# Tuning a minibinder for the ChsH2 OB-fold domain

The target was a ChsH2 C-terminal OB-fold domain-containing protein from Actinomycetes, and the starting design was a 66-residue minibinder with a helix followed by strands. It had no well-defined position on the target, so none of its contacts could be trusted.

Target sequence: MSTTTGDPRPRVRTGPDGVAVLGWRCTGCGYPVAQQVLTCPLCREPVADSAFSPEGEVWASTCLRVRVPGHTPPYAVAYVVLDDGPRVLVRTPGDRPLPPASRARVTGTSETGDLVAVPAEEES

Starting binder: GDNTFYRLIQKIFKVIEKNFKKKSDKTQVIQFLTQLQAEEGYLYFEFTFKSPDGKIEKISADIFLD

Predicted starting complex, target first:
Amino acid sequence: MSTTTGDPRPRVRTGPDGVAVLGWRCTGCGYPVAQQVLTCPLCREPVADSAFSPEGEVWASTCLRVRVPGHTPPYAVAYVVLDDGPRVLVRTPGDRPLPPASRARVTGTSETGDLVAVPAEEES
Amino acid sequence: GDNTFYRLIQKIFKVIEKNFKKKSDKTQVIQFLTQLQAEEGYLYFEFTFKSPDGKIEKISADIFLD
């Protein structure tokens, strides 16, 4: 039985039309997942590669004040439910957590490889 | 870069997963607090959530920093 390996963080594809979050979708029920799995956690059918909208809704967010290598506190993180996709964990700008239920958009990855998202209703 | 940050966040994610049904279980997180106990080598965190029946509950956990 094969298991997933490598970096568990979701990957993004950047192109001329913007960013897509890469993951998997169940071939049976359409359930989306951001982590590599062999079978759907809901219906156990196989999953296939998928790309997801970068836009979503903040489900939970907080400010971390812990210093770890490469990250200087304070910094904000969020758990975002993508509109057409899975829940993903992101860094957000600044130290103020995004409000739960607010809109967010994944823009890419940071230098450390973490997904980054911003408030979705901001203009340029 | 170093994956220490991601491992910390992953541990928080595991606590969330343990305490919630996945996705659209209708449970709503309404407050998520963290406190650093770095001198003791762990992170304390707490979140408040609203169950689909309207009940407000709190969950807390400690995780060790590696």
């Amino acid at each position: 039985m094969s298991t997933t390996t490598g970096d568990p963080r979701p990957r993004v594809r950047t192109g001329p039309d913007g960013v897509a979050v890469l993951g998997w979708r169940c071939t049976g029920c359409g359930y989306p997942v951001a982590q590599q799995v062999l079978t759907c956690p809901l219906c156990r059918e196989p999953v296939a590669d998928s790309a997801f909208s970068p836009e979503g809704e903040v489900w939970a967010s907080t400010c971390l004040r812990v210093r770890v290598p490469g990250h200087t506190p304070p910094y904000a993180v969020a758990y975002v439910v993508l509109d057409d996709g899975p829940r993903v964990l992101v860094r957000t700008p600044g130290d103020r957590p995004l409000p739960p239920a607010s809109r967010a958009r994944v823009t890419g990855t940071s230098e450390t490889g973490d997904l980054v998202a911003v408030p979705a209703e901001e203009e340029s | 870069g170093d994956n220490t940050f991601y491992r910390l966040i992953q541990k928080i994610f595991k606590v969330i997963e343990k305490n919630f049904k996945k996705k659209s279980d209708k449970t709503q997180v309404i407050q998520f607090l963290t406190q650093l106990q770095a001198e003791e080598g762990y992170l304390y965190f707490e979140f408040t959530f609203k169950s689909p029946d309207g009940k407000i509950e709190k969950i807390s956990a400690d995780i060790f920093l590696d």

All structures and binding effects here were computed, and none was measured. Each variant was built on the incumbent, the best design so far, and compared with it. Mutations always refer to the binder.

## 1. F5Q/Y6D

Two aromatic residues early in the helix became polar. Predicted affinity was lower, and the start remained the incumbent. Neither design docked reliably, so contacts could not explain the difference.

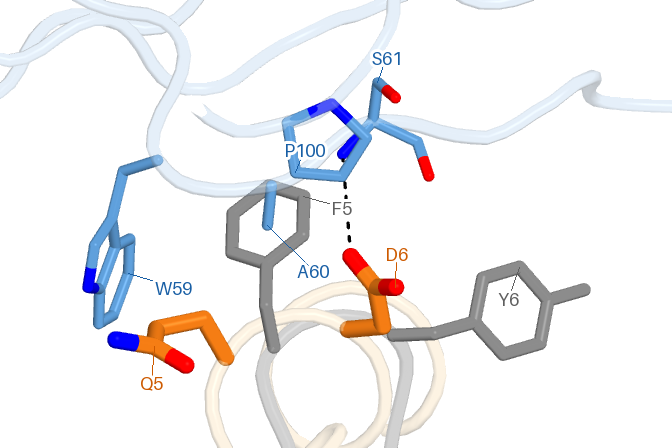
F5Q/Y6D near target W59, A60, S61 and P100, with old side chains gray, new ones orange and target residues blue. Each close-up shows one of several predicted models, with close polar atoms joined by dashes; some don't hold up in repeat predictions, and the text doesn't count them.

## 2. Y6R/I9F

This variant put a positive charge at helix position 6 and an aromatic ring at 9. The pair was expected to hurt and was dropped. Placement stayed uncertain, leaving the cause open.

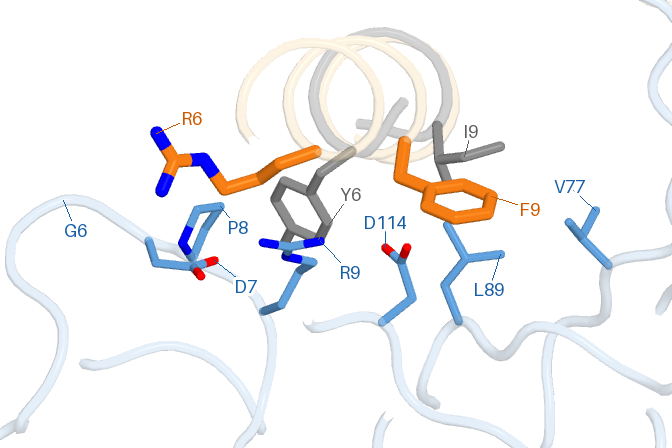
Y6R/I9F with target P8, R9, V77 and L89.

## 3. L33S

A leucine in the first strand became a small, polar serine. Predicted affinity was about the same, and the start was kept. With the binder still unplaced, this said little about position 33.

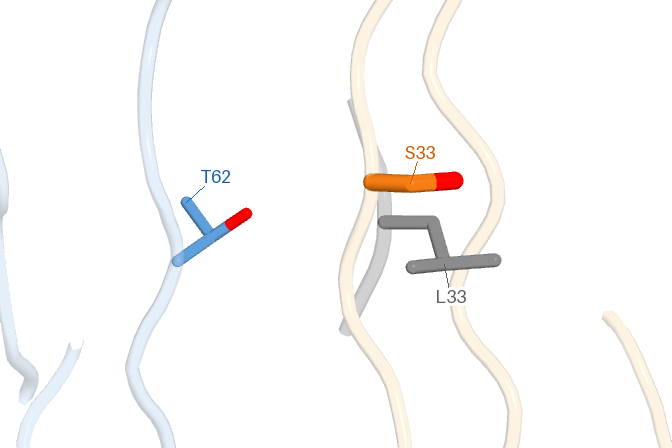
L33S beside target T62.

## 4. V29L

In the same strand, valine gave way to the longer leucine. The variant was predicted to bind worse and was discarded. Valine generally suits strands better, but no dependable structure supported that explanation.

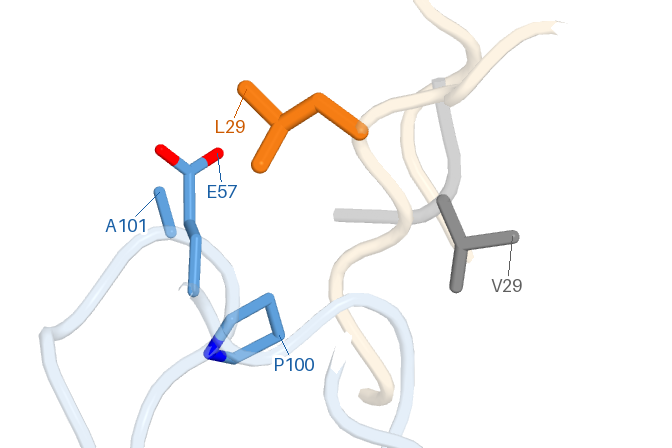
V29L near target E57, P100 and A101.

## 5. I16Y/T27D

The helix received a tyrosine, and a loop an aspartate. Together they were expected to reduce affinity, so neither was retained. Again there was no settled interface to interpret.

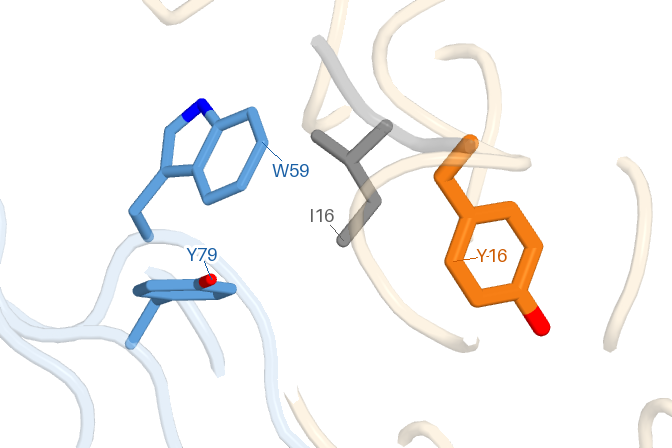
I16Y with target W59 and Y79.

## 6. F13W/I16N

One hydrophobic helix residue grew larger while another turned polar. This was expected to be a weaker binder than the start, which stayed in place. Its docking also remained unresolved.

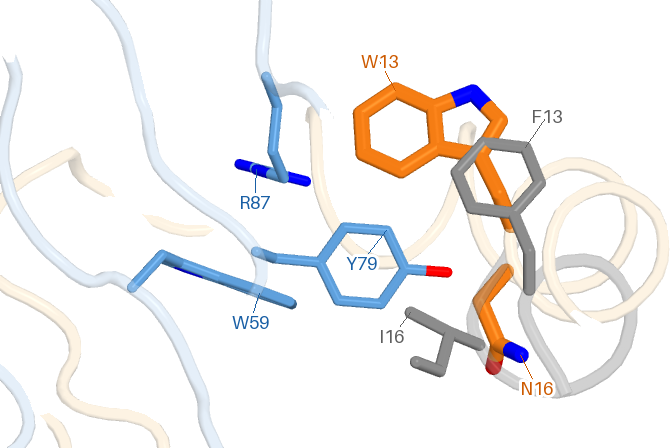
F13W/I16N with target W59, Y79 and R87.

## 7. F5L/I9M/F32L

Phenylalanines in the helix and first strand became leucines, and helix residue I9 became methionine. None of the old residues had trustworthy contacts. The variant was predicted to bind better and became the incumbent.

It also had a defined position. L5 nestled against target H71, Y75, V77 and R91, while M9 lay against target L64, V77, Y79 and L89. L32 hydrogen-bonded through its backbone to target S61 and T62. Flexible aliphatic side chains may have fitted this largely hydrophobic surface more easily, though no single mutation could be credited.

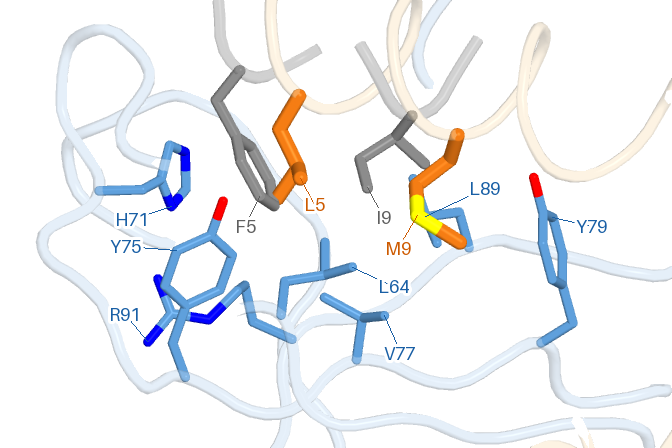
F5L/I9M among target L64, H71, Y75, V77, Y79, L89 and R91.

## 8. N3Y/I30V/Q31N

Loop residue N3 rested on target R9. In the first strand, I30 grazed target W59 and P100, and Q31 had no lasting partner. Changing all three left predicted affinity essentially unchanged, and the incumbent stood.

Y3 spread across target D7, P8 and R9, V30 only brushed P100, and N31 stayed unengaged. The added loop contact may have been worth little, or been offset by the other mutations.

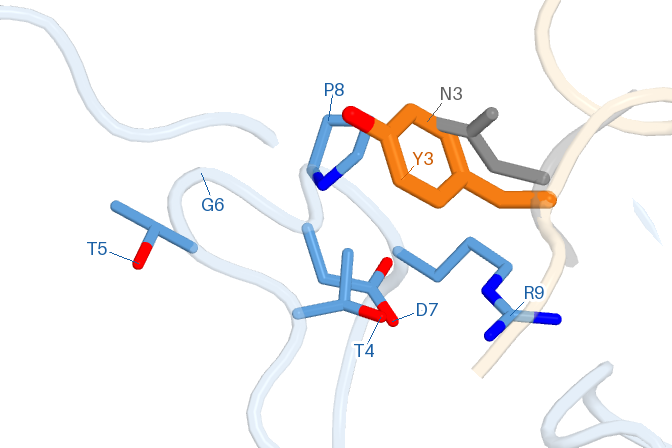
N3Y beside target D7, P8 and R9.

## 9. L5A/L32I/L33G

Three leucines were replaced: L5 from the patch around target Y75, L32 with its backbone bonds to target S61 and T62, and L33, which skimmed T62. The combination was expected to reduce affinity and was set aside.

A5 reached only target H71, I32 leaned on S61 without the hydrogen bonds, and G33 had no steady contact. Binder Q10 and F13 gained packing, but M9 lost target Y79, and D2 and N3 lost their hold on target R9. An underfilled patch and a loosened strand were both plausible causes.

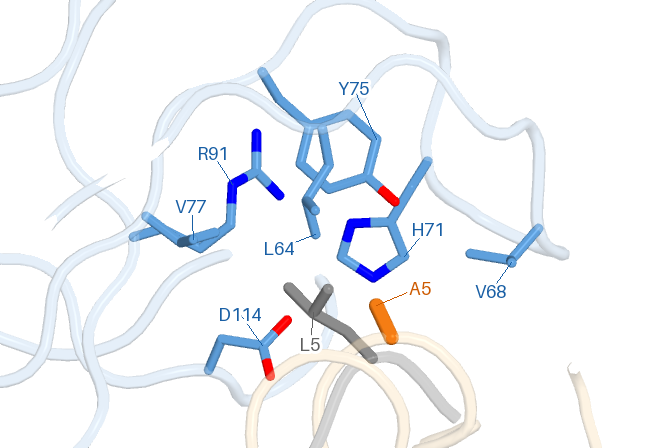
L5A facing target H71, Y75, V77 and R91.

## 10. L5F/L32I

L5, seated against target H71, Y75, V77 and R91, reverted to phenylalanine, while hydrogen-bonding L32 became isoleucine. Predicted affinity fell, so both leucines stayed.

The binder no longer docked convincingly. The ring may have crowded the patch, but L32I, shared with the previous variant, could also have been responsible.

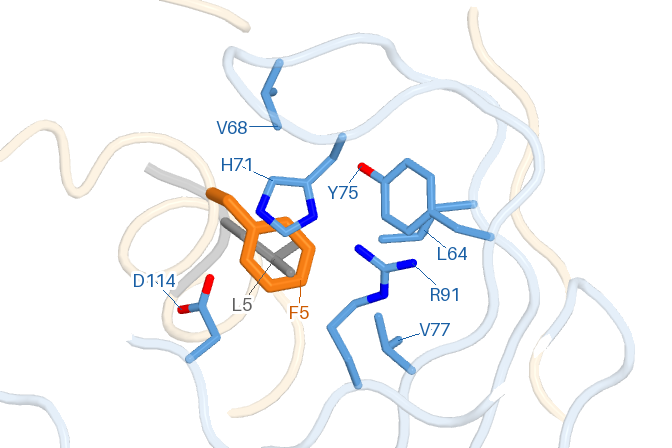
L5F among target H71, Y75, V77 and R91.

## 11. Q31A

Strand residue Q31, with no persistent target partner, was trimmed to alanine. This was expected neither to help nor to hurt, and it was not adopted. A31 was equally unengaged, suggesting that this side chain mattered little.

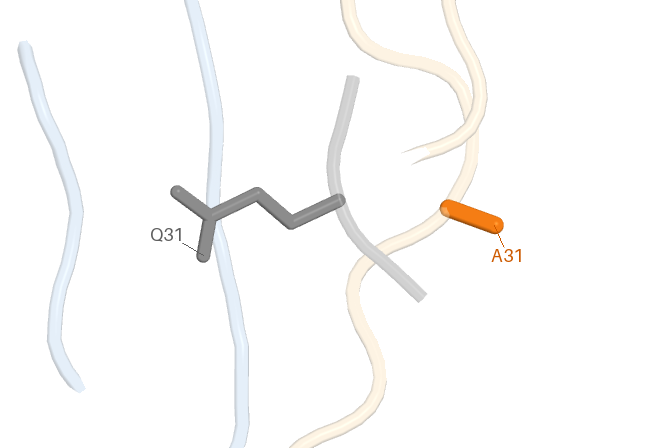
Q31A, with no target residue close enough to draw.

## 12. L33M

L33, in glancing contact with target T62, became methionine. This was expected to enhance affinity greatly, and the variant took over as incumbent.

M33 still only skimmed T62, although neighboring L32 gained packing against target A60. The strand may have settled more snugly, but the contacts hardly explained so large an effect.

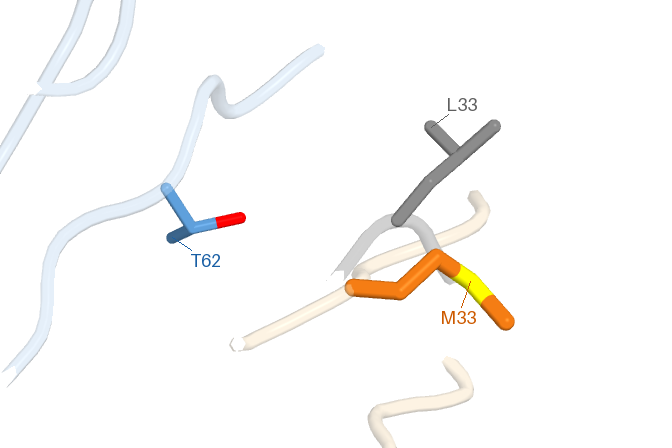
L33M next to target T62.

## 13. F13M/K23Y/Q28E

Helix residue F13 lay against target A60, A78, Y79 and L89, whereas K23 in the helix and Q28 in the strand had no regular partners. With all three replaced, the design was predicted to bind far worse and was rejected.

Its position on the target became uncertain, and this variant alone could not show which mutation was responsible.

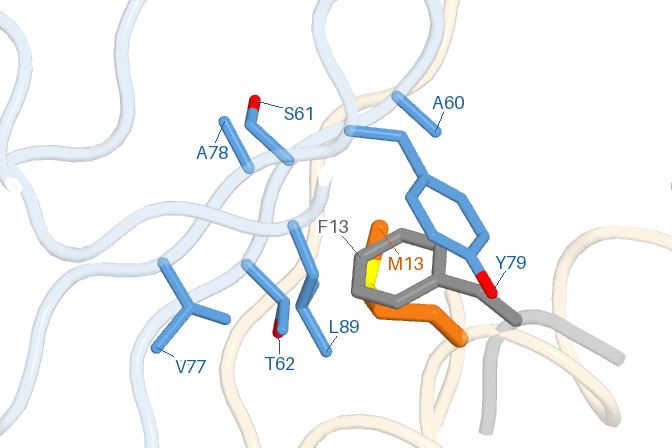
F13M with target A60, A78, Y79 and L89.

## 14. F13M/L36I

F13 again became methionine, this time alongside a change to strand residue L36, which touched target R65 and V66. The result was expected to be a stronger binder, and both mutations were carried forward.

M13 packed against target W59 and Y79, and I36 kept only V66. Methionine often sits well against aromatic rings, which may have helped, though neither mutation was tested alone. Its tolerance here suggested that K23Y or Q28E had contributed to the previous setback.

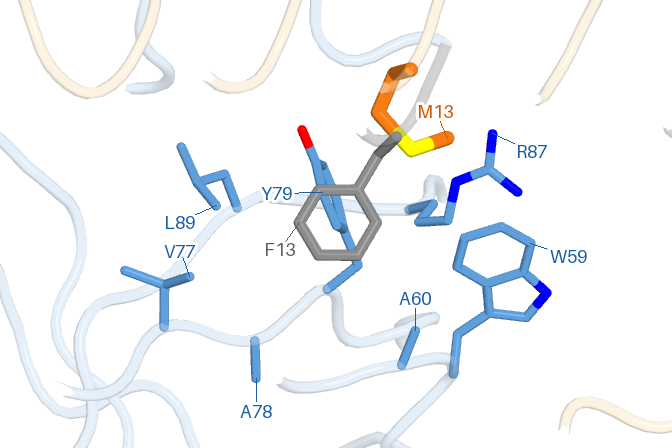
F13M near target W59, A60, Y79 and L89.

## 15. L5Y/Q10N/L65V

L5 occupied the patch around target Y75, helix residue Q10 brushed target Q35 and Y79, and loop residue L65 rested on target V66. Predicted affinity was much lower after these mutations, and the incumbent held.

No reliable docking survived. Tyrosine may have been too bulky at position 5, as suspected for phenylalanine, but shortening the other two side chains could also have mattered.

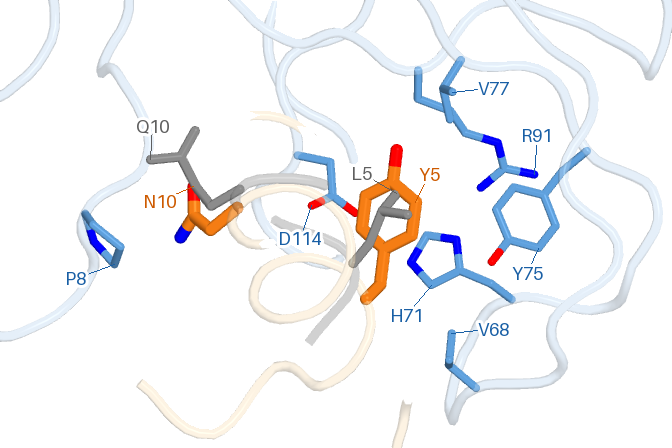
L5Y/Q10N with target P8, H71, Y75, V77 and R91.

## 16. I30V

Strand residue I30, only lightly touching target P100, lost a methyl group. This was expected to hurt badly, so isoleucine was retained.

V30 grazed target W59 instead, and binder L43 lost contact with target V66. The cause was unclear. Variant 8 had carried I30V without a net penalty, so the effect apparently depended on the surrounding sequence.

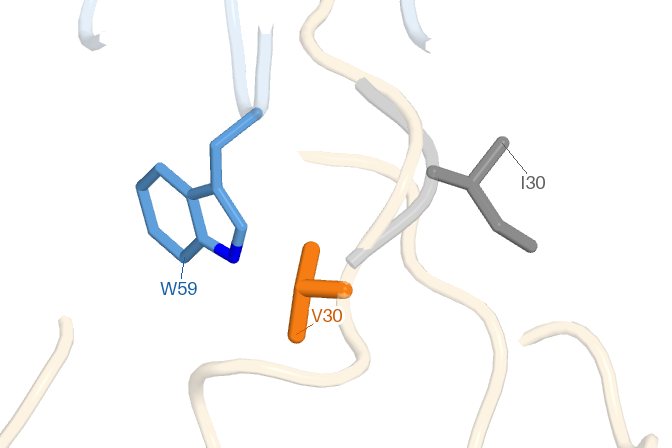
I30V near target W59.

## 17. M33G

M33, at the fringe of target T62, lost its side chain. The variant was expected to be a much weaker binder and was not kept.

G33 made a backbone hydrogen bond to T62, but the binder shifted. T34 lost a hydrogen bond to T62, L32 left target A60, and D2 left target P69. Glycine's flexibility may have unsettled the strand.

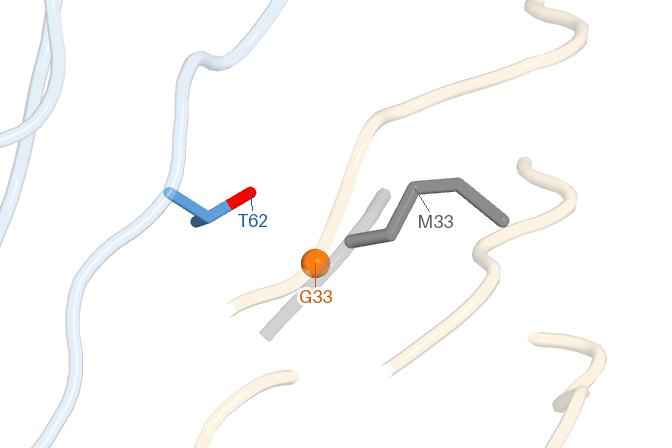
M33G beside target T62.

## 18. T4I

T4, at the start of the helix, sat against target V68 and P69. Isoleucine there was expected to reduce affinity sharply, and threonine stayed.

I4 touched the same residues, but binder D2 lost P69. Threonine's hydroxyl can stabilize the beginning of a helix, so removing it may have disturbed this end, although the contacts did not establish that.

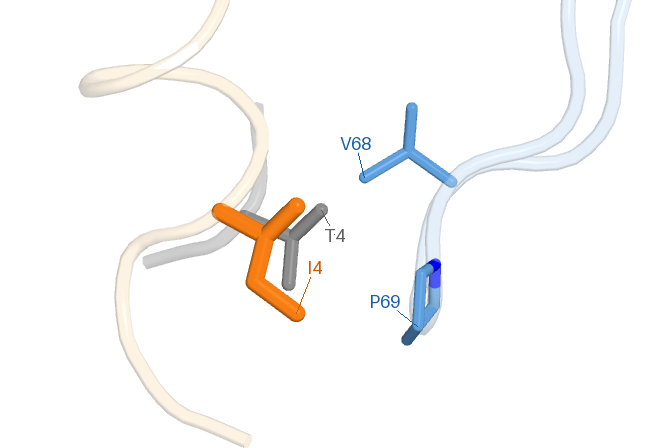
T4I against target V68 and P69.

## What this target wants

The best design was variant 14, carrying F5L/I9M/F13M/F32L/L33M/L36I. It had a well-defined modelled interface and was predicted to bind far better than the start.

Final binder: GDNTLYRLMQKIMKVIEKNFKKKSDKTQVIQLMTQIQAEEGYLYFEFTFKSPDGKIEKISADIFLD

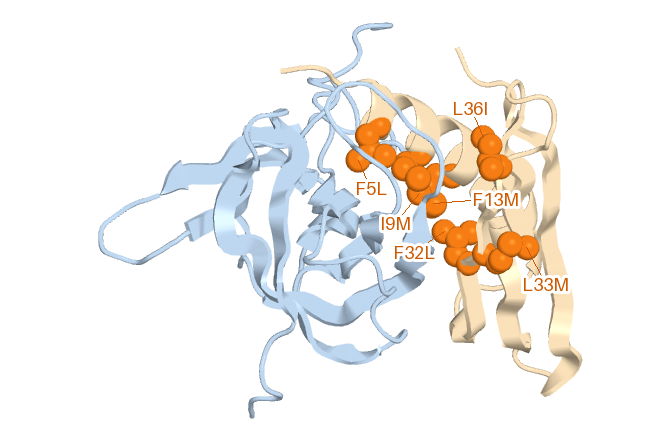
The final complex, with the target pale blue, the binder pale orange and side chains that differ from the start as orange spheres.

The predictions favored flexible, hydrophobic side chains along the helix: L5 against target H71, Y75, V77 and R91, M9 against L64, V77, Y79 and L89, and M13 against W59 and Y79. Around them, binder T4 met target V68 and P69, Y6 hydrogen-bonded to target Q35, and E17 formed a salt bridge with target R87. The binder's first three residues gripped target R9.

They also favored a first strand held along target A60 to L64, with L32 and T34 hydrogen-bonding to T62. Methionine at 33 and isoleucine at 30 mattered despite scant contact, while position 31 was tolerant. Hydrophobic residues completed the interface, with binder F20, V29 and F47 on target W59, and I36, L43 and L65 on target V66.

The clearest changes to avoid were T4I, M33G and, in the final background, I30V. Alanine or an aromatic ring at position 5 and isoleucine at 32 also looked unfavorable, though these were only tested alongside other mutations.